Biochemist: The target is a cupin type-2 domain-containing protein from Candidatus Rokubacteria bacterium.

Target sequence: MEERAMDELKVVRLDETEIVKFGPDAVYQLILGDDEGTTPIRTGIQTSQPGYVAPVHSHPYMEVLHILDGVAEAWLDGQEDRKVTLRKSDTIAIPPELPHSFRVVGDEVLRLLGTHASPKRIVNYKDGVKSDARGYRVLEP

Starting minibinder: GKIDYSKYDPEELMLKFLVASSDEIKAEIYEYMREEYGPDFRDFFRSIAEENGLADFFDKDSDKIEKLLQ

The structures and binding outcomes here are all predictions, with no measurements behind them.

With leucine in place of the binder's Ile25, would you expect a stronger or weaker binder?

Structural biologist: Weaker, by prediction. Ile25, in helix 2, rests against target Asp15, and the variant has no reliable pose. Leucine is just as hydrophobic, so shape probably matters.

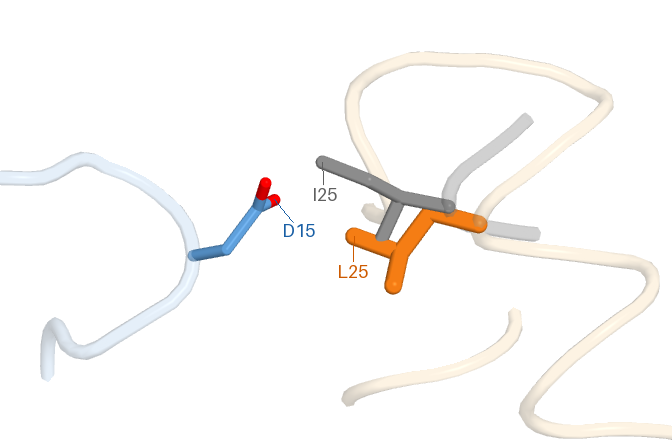
Leucine (orange) in place of Ile25 (gray), with target Asp15 (blue). The close-ups each come from a single predicted structure, whose polar contacts are dashed; the text counts only contacts that most of the models share.

Biochemist: Is valine in place of Ile3, together with leucine in place of Ile25, an improvement?

Structural biologist: No, a predicted regression. The binder's loop residue Ile3 also leans on target Asp15, and the pose again becomes uncertain. Leucine alone already hurts, so valine's part is unclear.

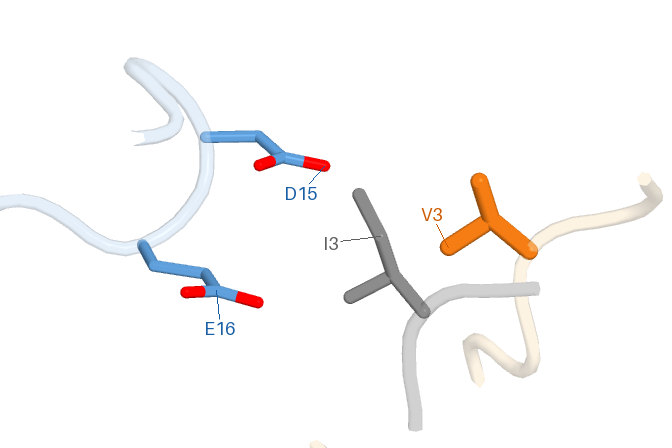
Valine in place of Ile3, with target Asp15 and Glu16.

Biochemist: Would tryptophan in place of Lys16, with lysine in place of Asn52, strengthen or weaken binding?

Structural biologist: They are predicted to weaken it greatly. Binder Lys16, in helix 1, hydrogen-bonds to the target backbone at Asp15 and Thr17 and lies against Ile19. Binder Asn52, in helix 3, hydrogen-bonds to target Lys21. No convincing pose remains, perhaps because tryptophan cannot reproduce those bonds or the new lysine repels Lys21.

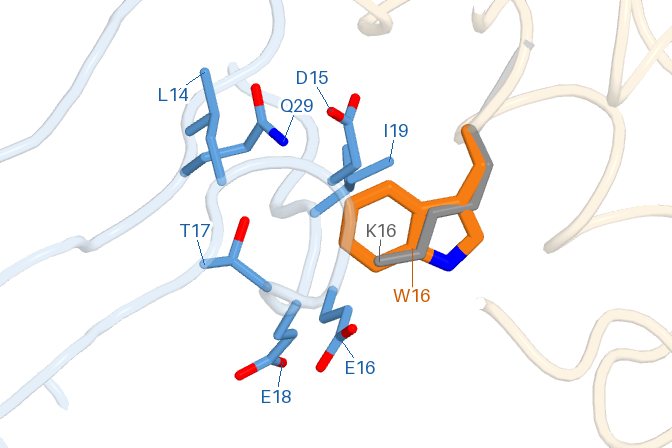
Tryptophan in place of Lys16, overlaid on the parent's pose, with target Asp15, Thr17 and Ile19.

Biochemist: What does alanine in place of Leu54 do to the interaction?

Structural biologist: It tightens the predicted interaction, and this becomes the parent. Leu54, in helix 4, only grazes target Pro24, and alanine makes no consistent contact. Binder Val19 also stops packing against target Ile19, so the contacts don't explain the gain.

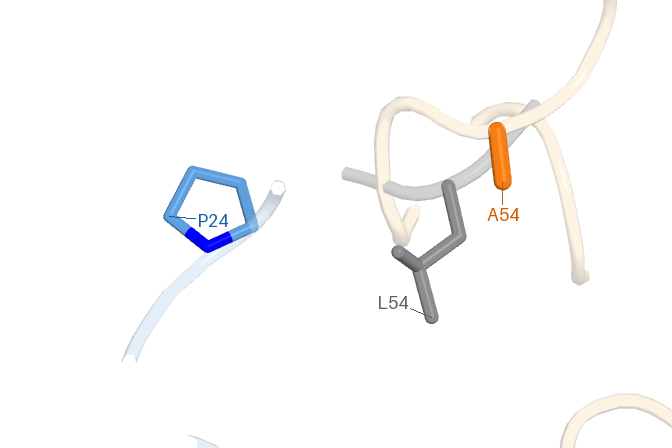
Alanine in place of Leu54, with target Pro24.

Biochemist: Up, down or flat: binding with asparagine in place of Lys2?

Structural biologist: Flat, as computed, so the parent stays. Neither side chain holds a target contact from this loop.

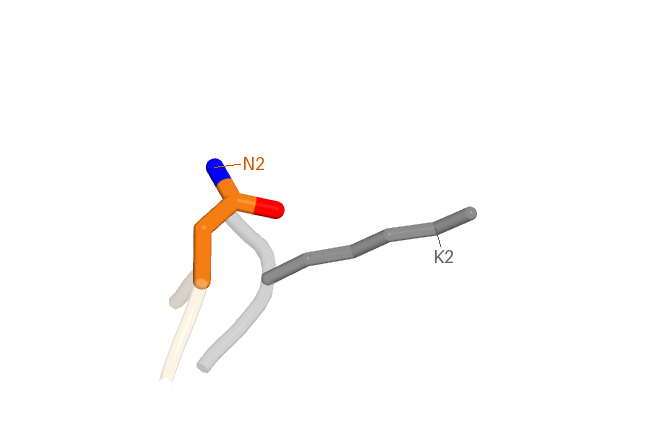
Asparagine in place of Lys2, with no target residue nearby.

Biochemist: Would alanine in place of Lys16, plus tyrosine in place of Ala20, make a stronger or weaker binder?

Structural biologist: Far weaker in the prediction, with no dependable placement. Alanine cannot make lysine's hydrogen bonds to the target backbone. The binder's loop residue Ala20 just brushes target Asp15, where tyrosine might be crowded. Either could be responsible.

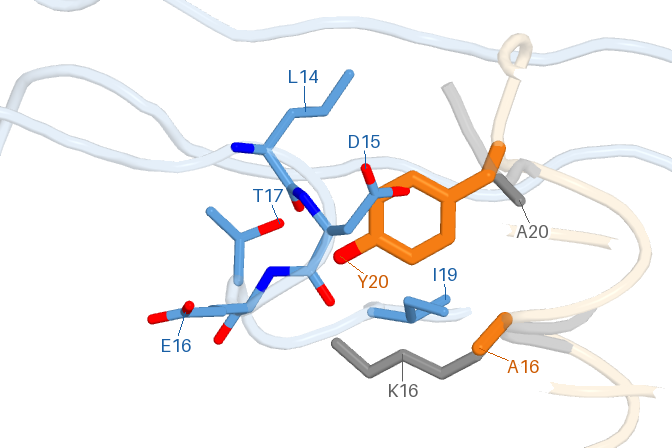
Alanine in place of Lys16 and tyrosine in place of Ala20, overlaid on the parent's pose, with target Asp15, Thr17 and Ile19.

Biochemist: Does arginine in place of Glu11, with leucine in place of Val19, improve binding?

Structural biologist: No, a large predicted regression. In the parent's helix 1, Glu11 forms a salt bridge with target Lys21, while Val19 meets target Thr47 and hydrogen-bonds through its backbone to target Arg111. The variant docks uncertainly, which could reflect reversed charge, added bulk or both.

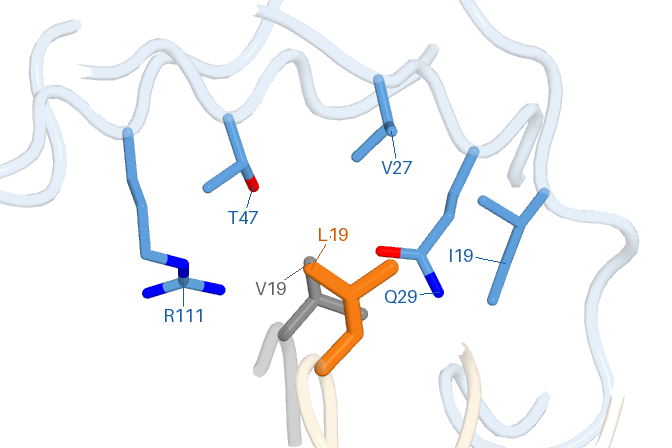
Leucine in place of Val19, with target Ile19, Thr47 and Arg111.

Biochemist: Is glutamine in place of Leu15 predicted to strengthen or weaken binding?

Structural biologist: To weaken it sharply. Leu15, in helix 1, covers target Ile19, and with glutamine no clear pose emerges. A polar amide probably suits that hydrophobic surface poorly.

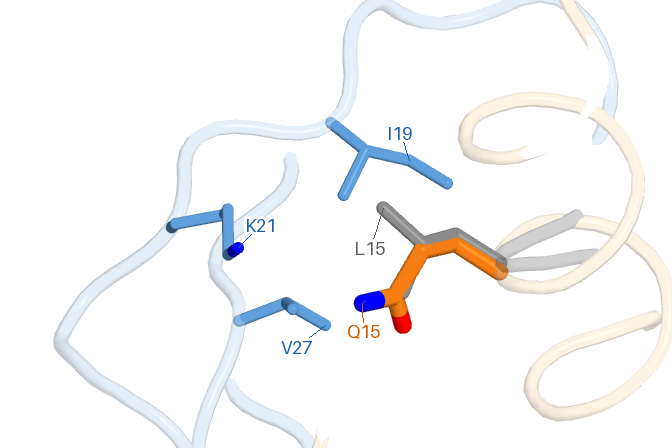
Glutamine in place of Leu15, with target Ile19, Lys21 and Val27.

Biochemist: Say what valine in place of Asn52 does to the interaction.

Structural biologist: It loosens the modelled interaction. In this parent Asn52 only skims target Lys21 and Pro24, as does valine. Binder Val19 regains target Ile19, but binder Phe57 loses target Val109. A polar group may be preferable beside Lys21.

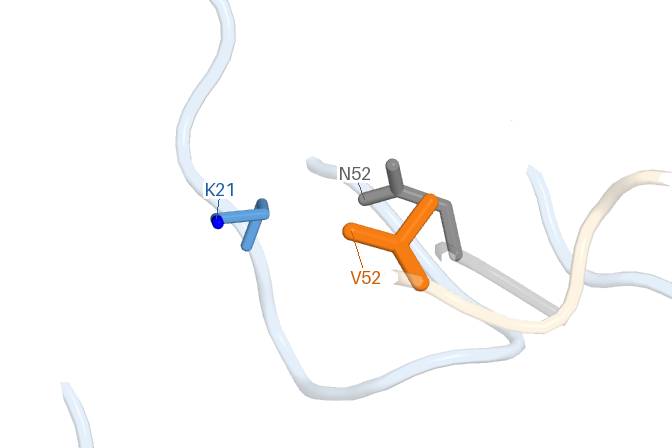
Valine in place of Asn52, with target Lys21.

Biochemist: Phenylalanine in place of Leu15: up, down or flat?

Structural biologist: Predicted flat, so leucine stays. The ring keeps the contact with target Ile19 and reaches target Val27 too. Taken with the glutamine trial, this suggests that hydrophobicity matters more here than extra size.

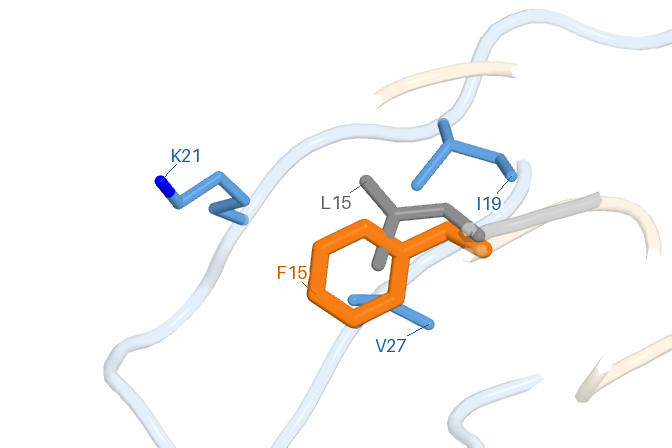
Phenylalanine in place of Leu15, with target Ile19, Lys21 and Val27.

Biochemist: Stronger or weaker, with arginine in place of Ser21 and valine in place of Gly53?

Structural biologist: Much weaker, as modelled, and the pose is unresolved. Both sit in binder loops. Ser21 hydrogen-bonds to target Asp15 through backbone and side chain, while Gly53 lightly touches target Pro24. Arginine may not fit, or valine may strain its loop.

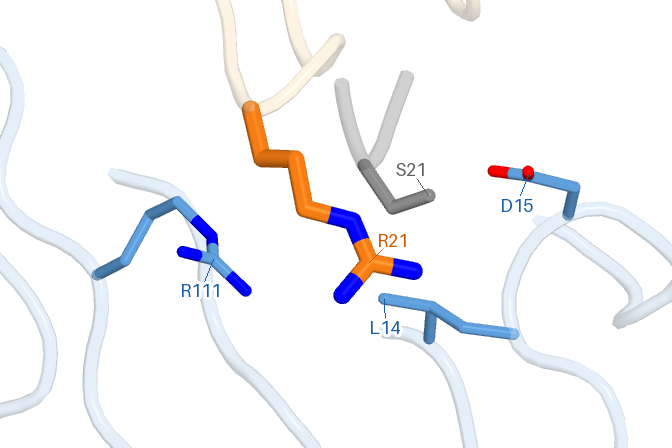
Arginine in place of Ser21, with target Leu14, Asp15 and Arg111.

Biochemist: Is tryptophan in place of Glu11 an improvement?

Structural biologist: No, a severe predicted regression, without a trustworthy pose. Tryptophan cannot form the salt bridge to target Lys21. Neither could the earlier arginine, which suggests that the negative charge matters.

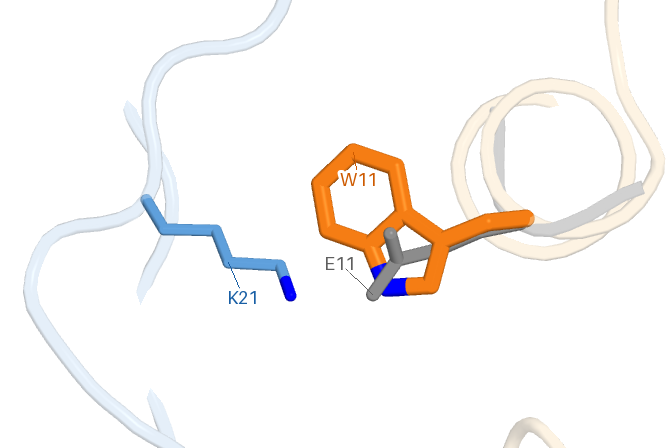
Tryptophan in place of Glu11, overlaid on the parent's pose, with target Lys21.

Biochemist: Should aspartate in place of Phe57 strengthen or weaken binding?

Structural biologist: It is predicted to strengthen it, and joins Ala54 in the parent. Phe57, in helix 4, lies across target Gln49, Pro50 and Val109, while aspartate keeps only Val109. However, binder Val19 now meets target Gln29, binder Ala54 meets target Gln49, and binder Lys60 forms a salt bridge with target Glu108. The smaller side chain may let its neighbours settle closer.

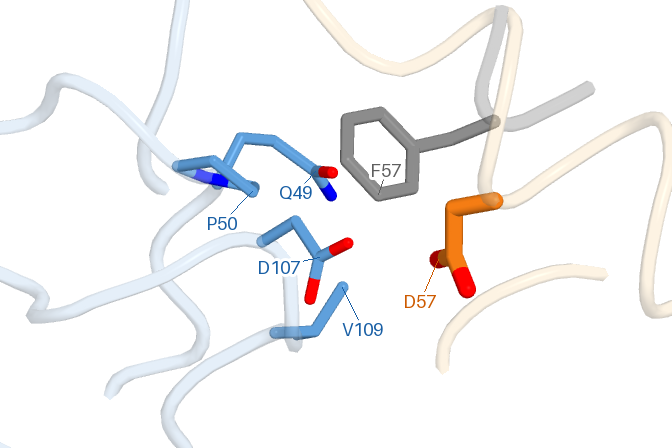
Aspartate in place of Phe57, with target Gln49, Pro50, Asp107 and Val109.

Biochemist: What do aspartate in place of Lys16 and glutamine in place of Ser21 do?

Structural biologist: They loosen the predicted interaction drastically, leaving the docking in doubt. Both original residues hydrogen-bond to target Asp15. Aspartate could repel it, and glutamine may be too long to stand in for serine, but this trial cannot separate the two.

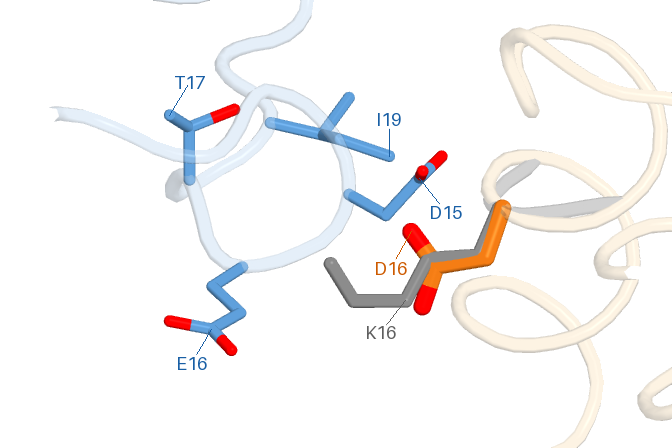
Aspartate in place of Lys16, overlaid on the parent's pose, with target Asp15, Glu16, Thr17 and Ile19.

Biochemist: Is binding up, down or flat with histidine in place of Asn52?

Structural biologist: Down, by prediction. In the current parent Asn52 hydrogen-bonds to target Lys21, whereas histidine bonds to the backbone of target Pro24. Since valine also loses ground, the small amide seems a better fit than either.

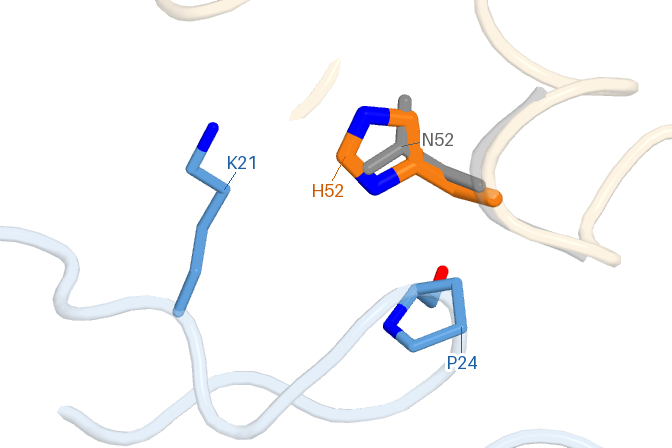
Histidine in place of Asn52, with target Lys21 and Pro24.

Biochemist: With leucine in place of Met33 and glutamine in place of Asp61, would you call the binder stronger or weaker?

Structural biologist: Far stronger, as predicted, and both substitutions enter the parent. Position 33 in helix 2 and position 61 in helix 4 make no lasting target contact before or after. Binder Lys16 loses its bond to target Thr17, and binder Lys60 its bridge to target Glu108, so contacts don't account for the gain. Either substitution might help the binder's own fold.

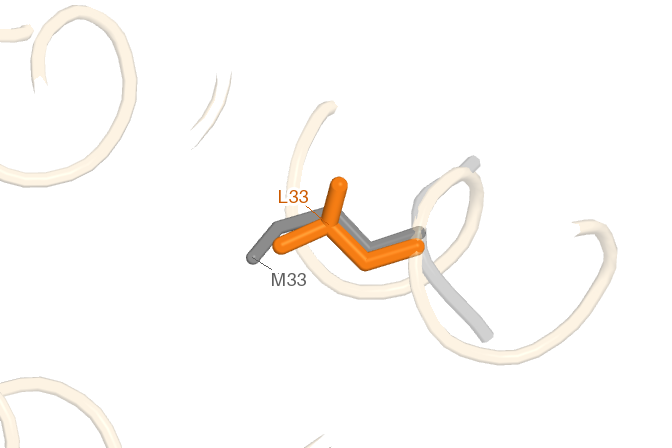
Leucine in place of Met33, with no target residue nearby.

Biochemist: Does serine in place of Val19 improve binding?

Structural biologist: No, predicted binding falls steeply. Binder Val19 nestles among target Ile19, Gln29 and Thr47, which serine only grazes. Binder Ser21 picks up target Leu14, but that apparently cannot make up for the lost nonpolar packing.

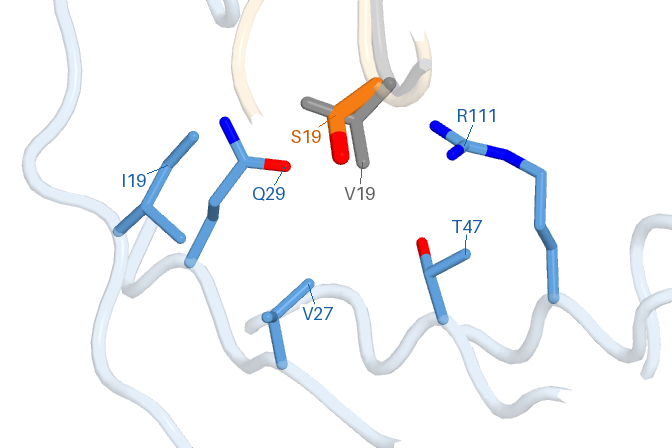
Serine in place of Val19, with target Ile19, Gln29 and Thr47.

Biochemist: Which design is best overall?

Structural biologist: The one carrying Leu33, Ala54, Asp57 and Gln61. It is predicted to bind far better than the start, with a confidently modelled interface.

Final sequence: GKIDYSKYDPEELMLKFLVASSDEIKAEIYEYLREEYGPDFRDFFRSIAEENGAADDFDKQSDKIEKLLQ

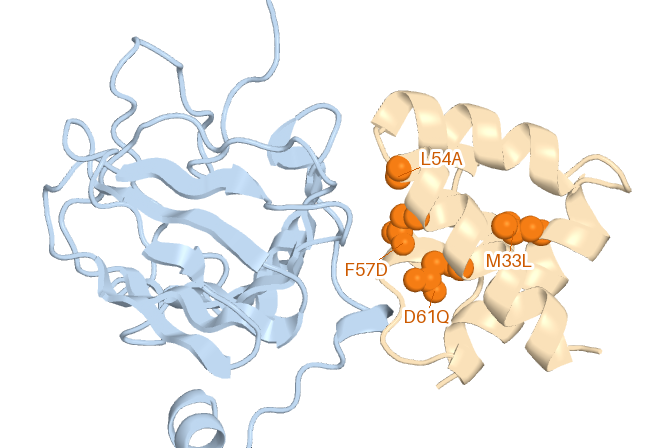
The final complex, with the target pale blue, the binder pale orange and the substituted side chains as orange spheres.

Biochemist: What does this target want from a binder?

Structural biologist: The predictions favor a hydrophobic centre on helix 1: leucine or phenylalanine at 15 over target Ile19, and valine at 19 against target Ile19, Gln29 and Thr47. Around it, they favor binder Glu11 and Asn52 as acidic and amide partners for target Lys21. Target Asp15 is held by hydrogen bonds from binder Lys16 and Ser21 and packing from binder Ile3 and Ile25, though of these only Ile25 is tested alone.

In helix 4, they favor the smaller Ala54 and Asp57 by target Gln49 and Val109. Away from the contacts, they favor binder Leu33 and Gln61 as a pair. They argue against polar residues at binder positions 15 and 19, losing the acid at 11, leucine at 25, and valine or histidine at 52.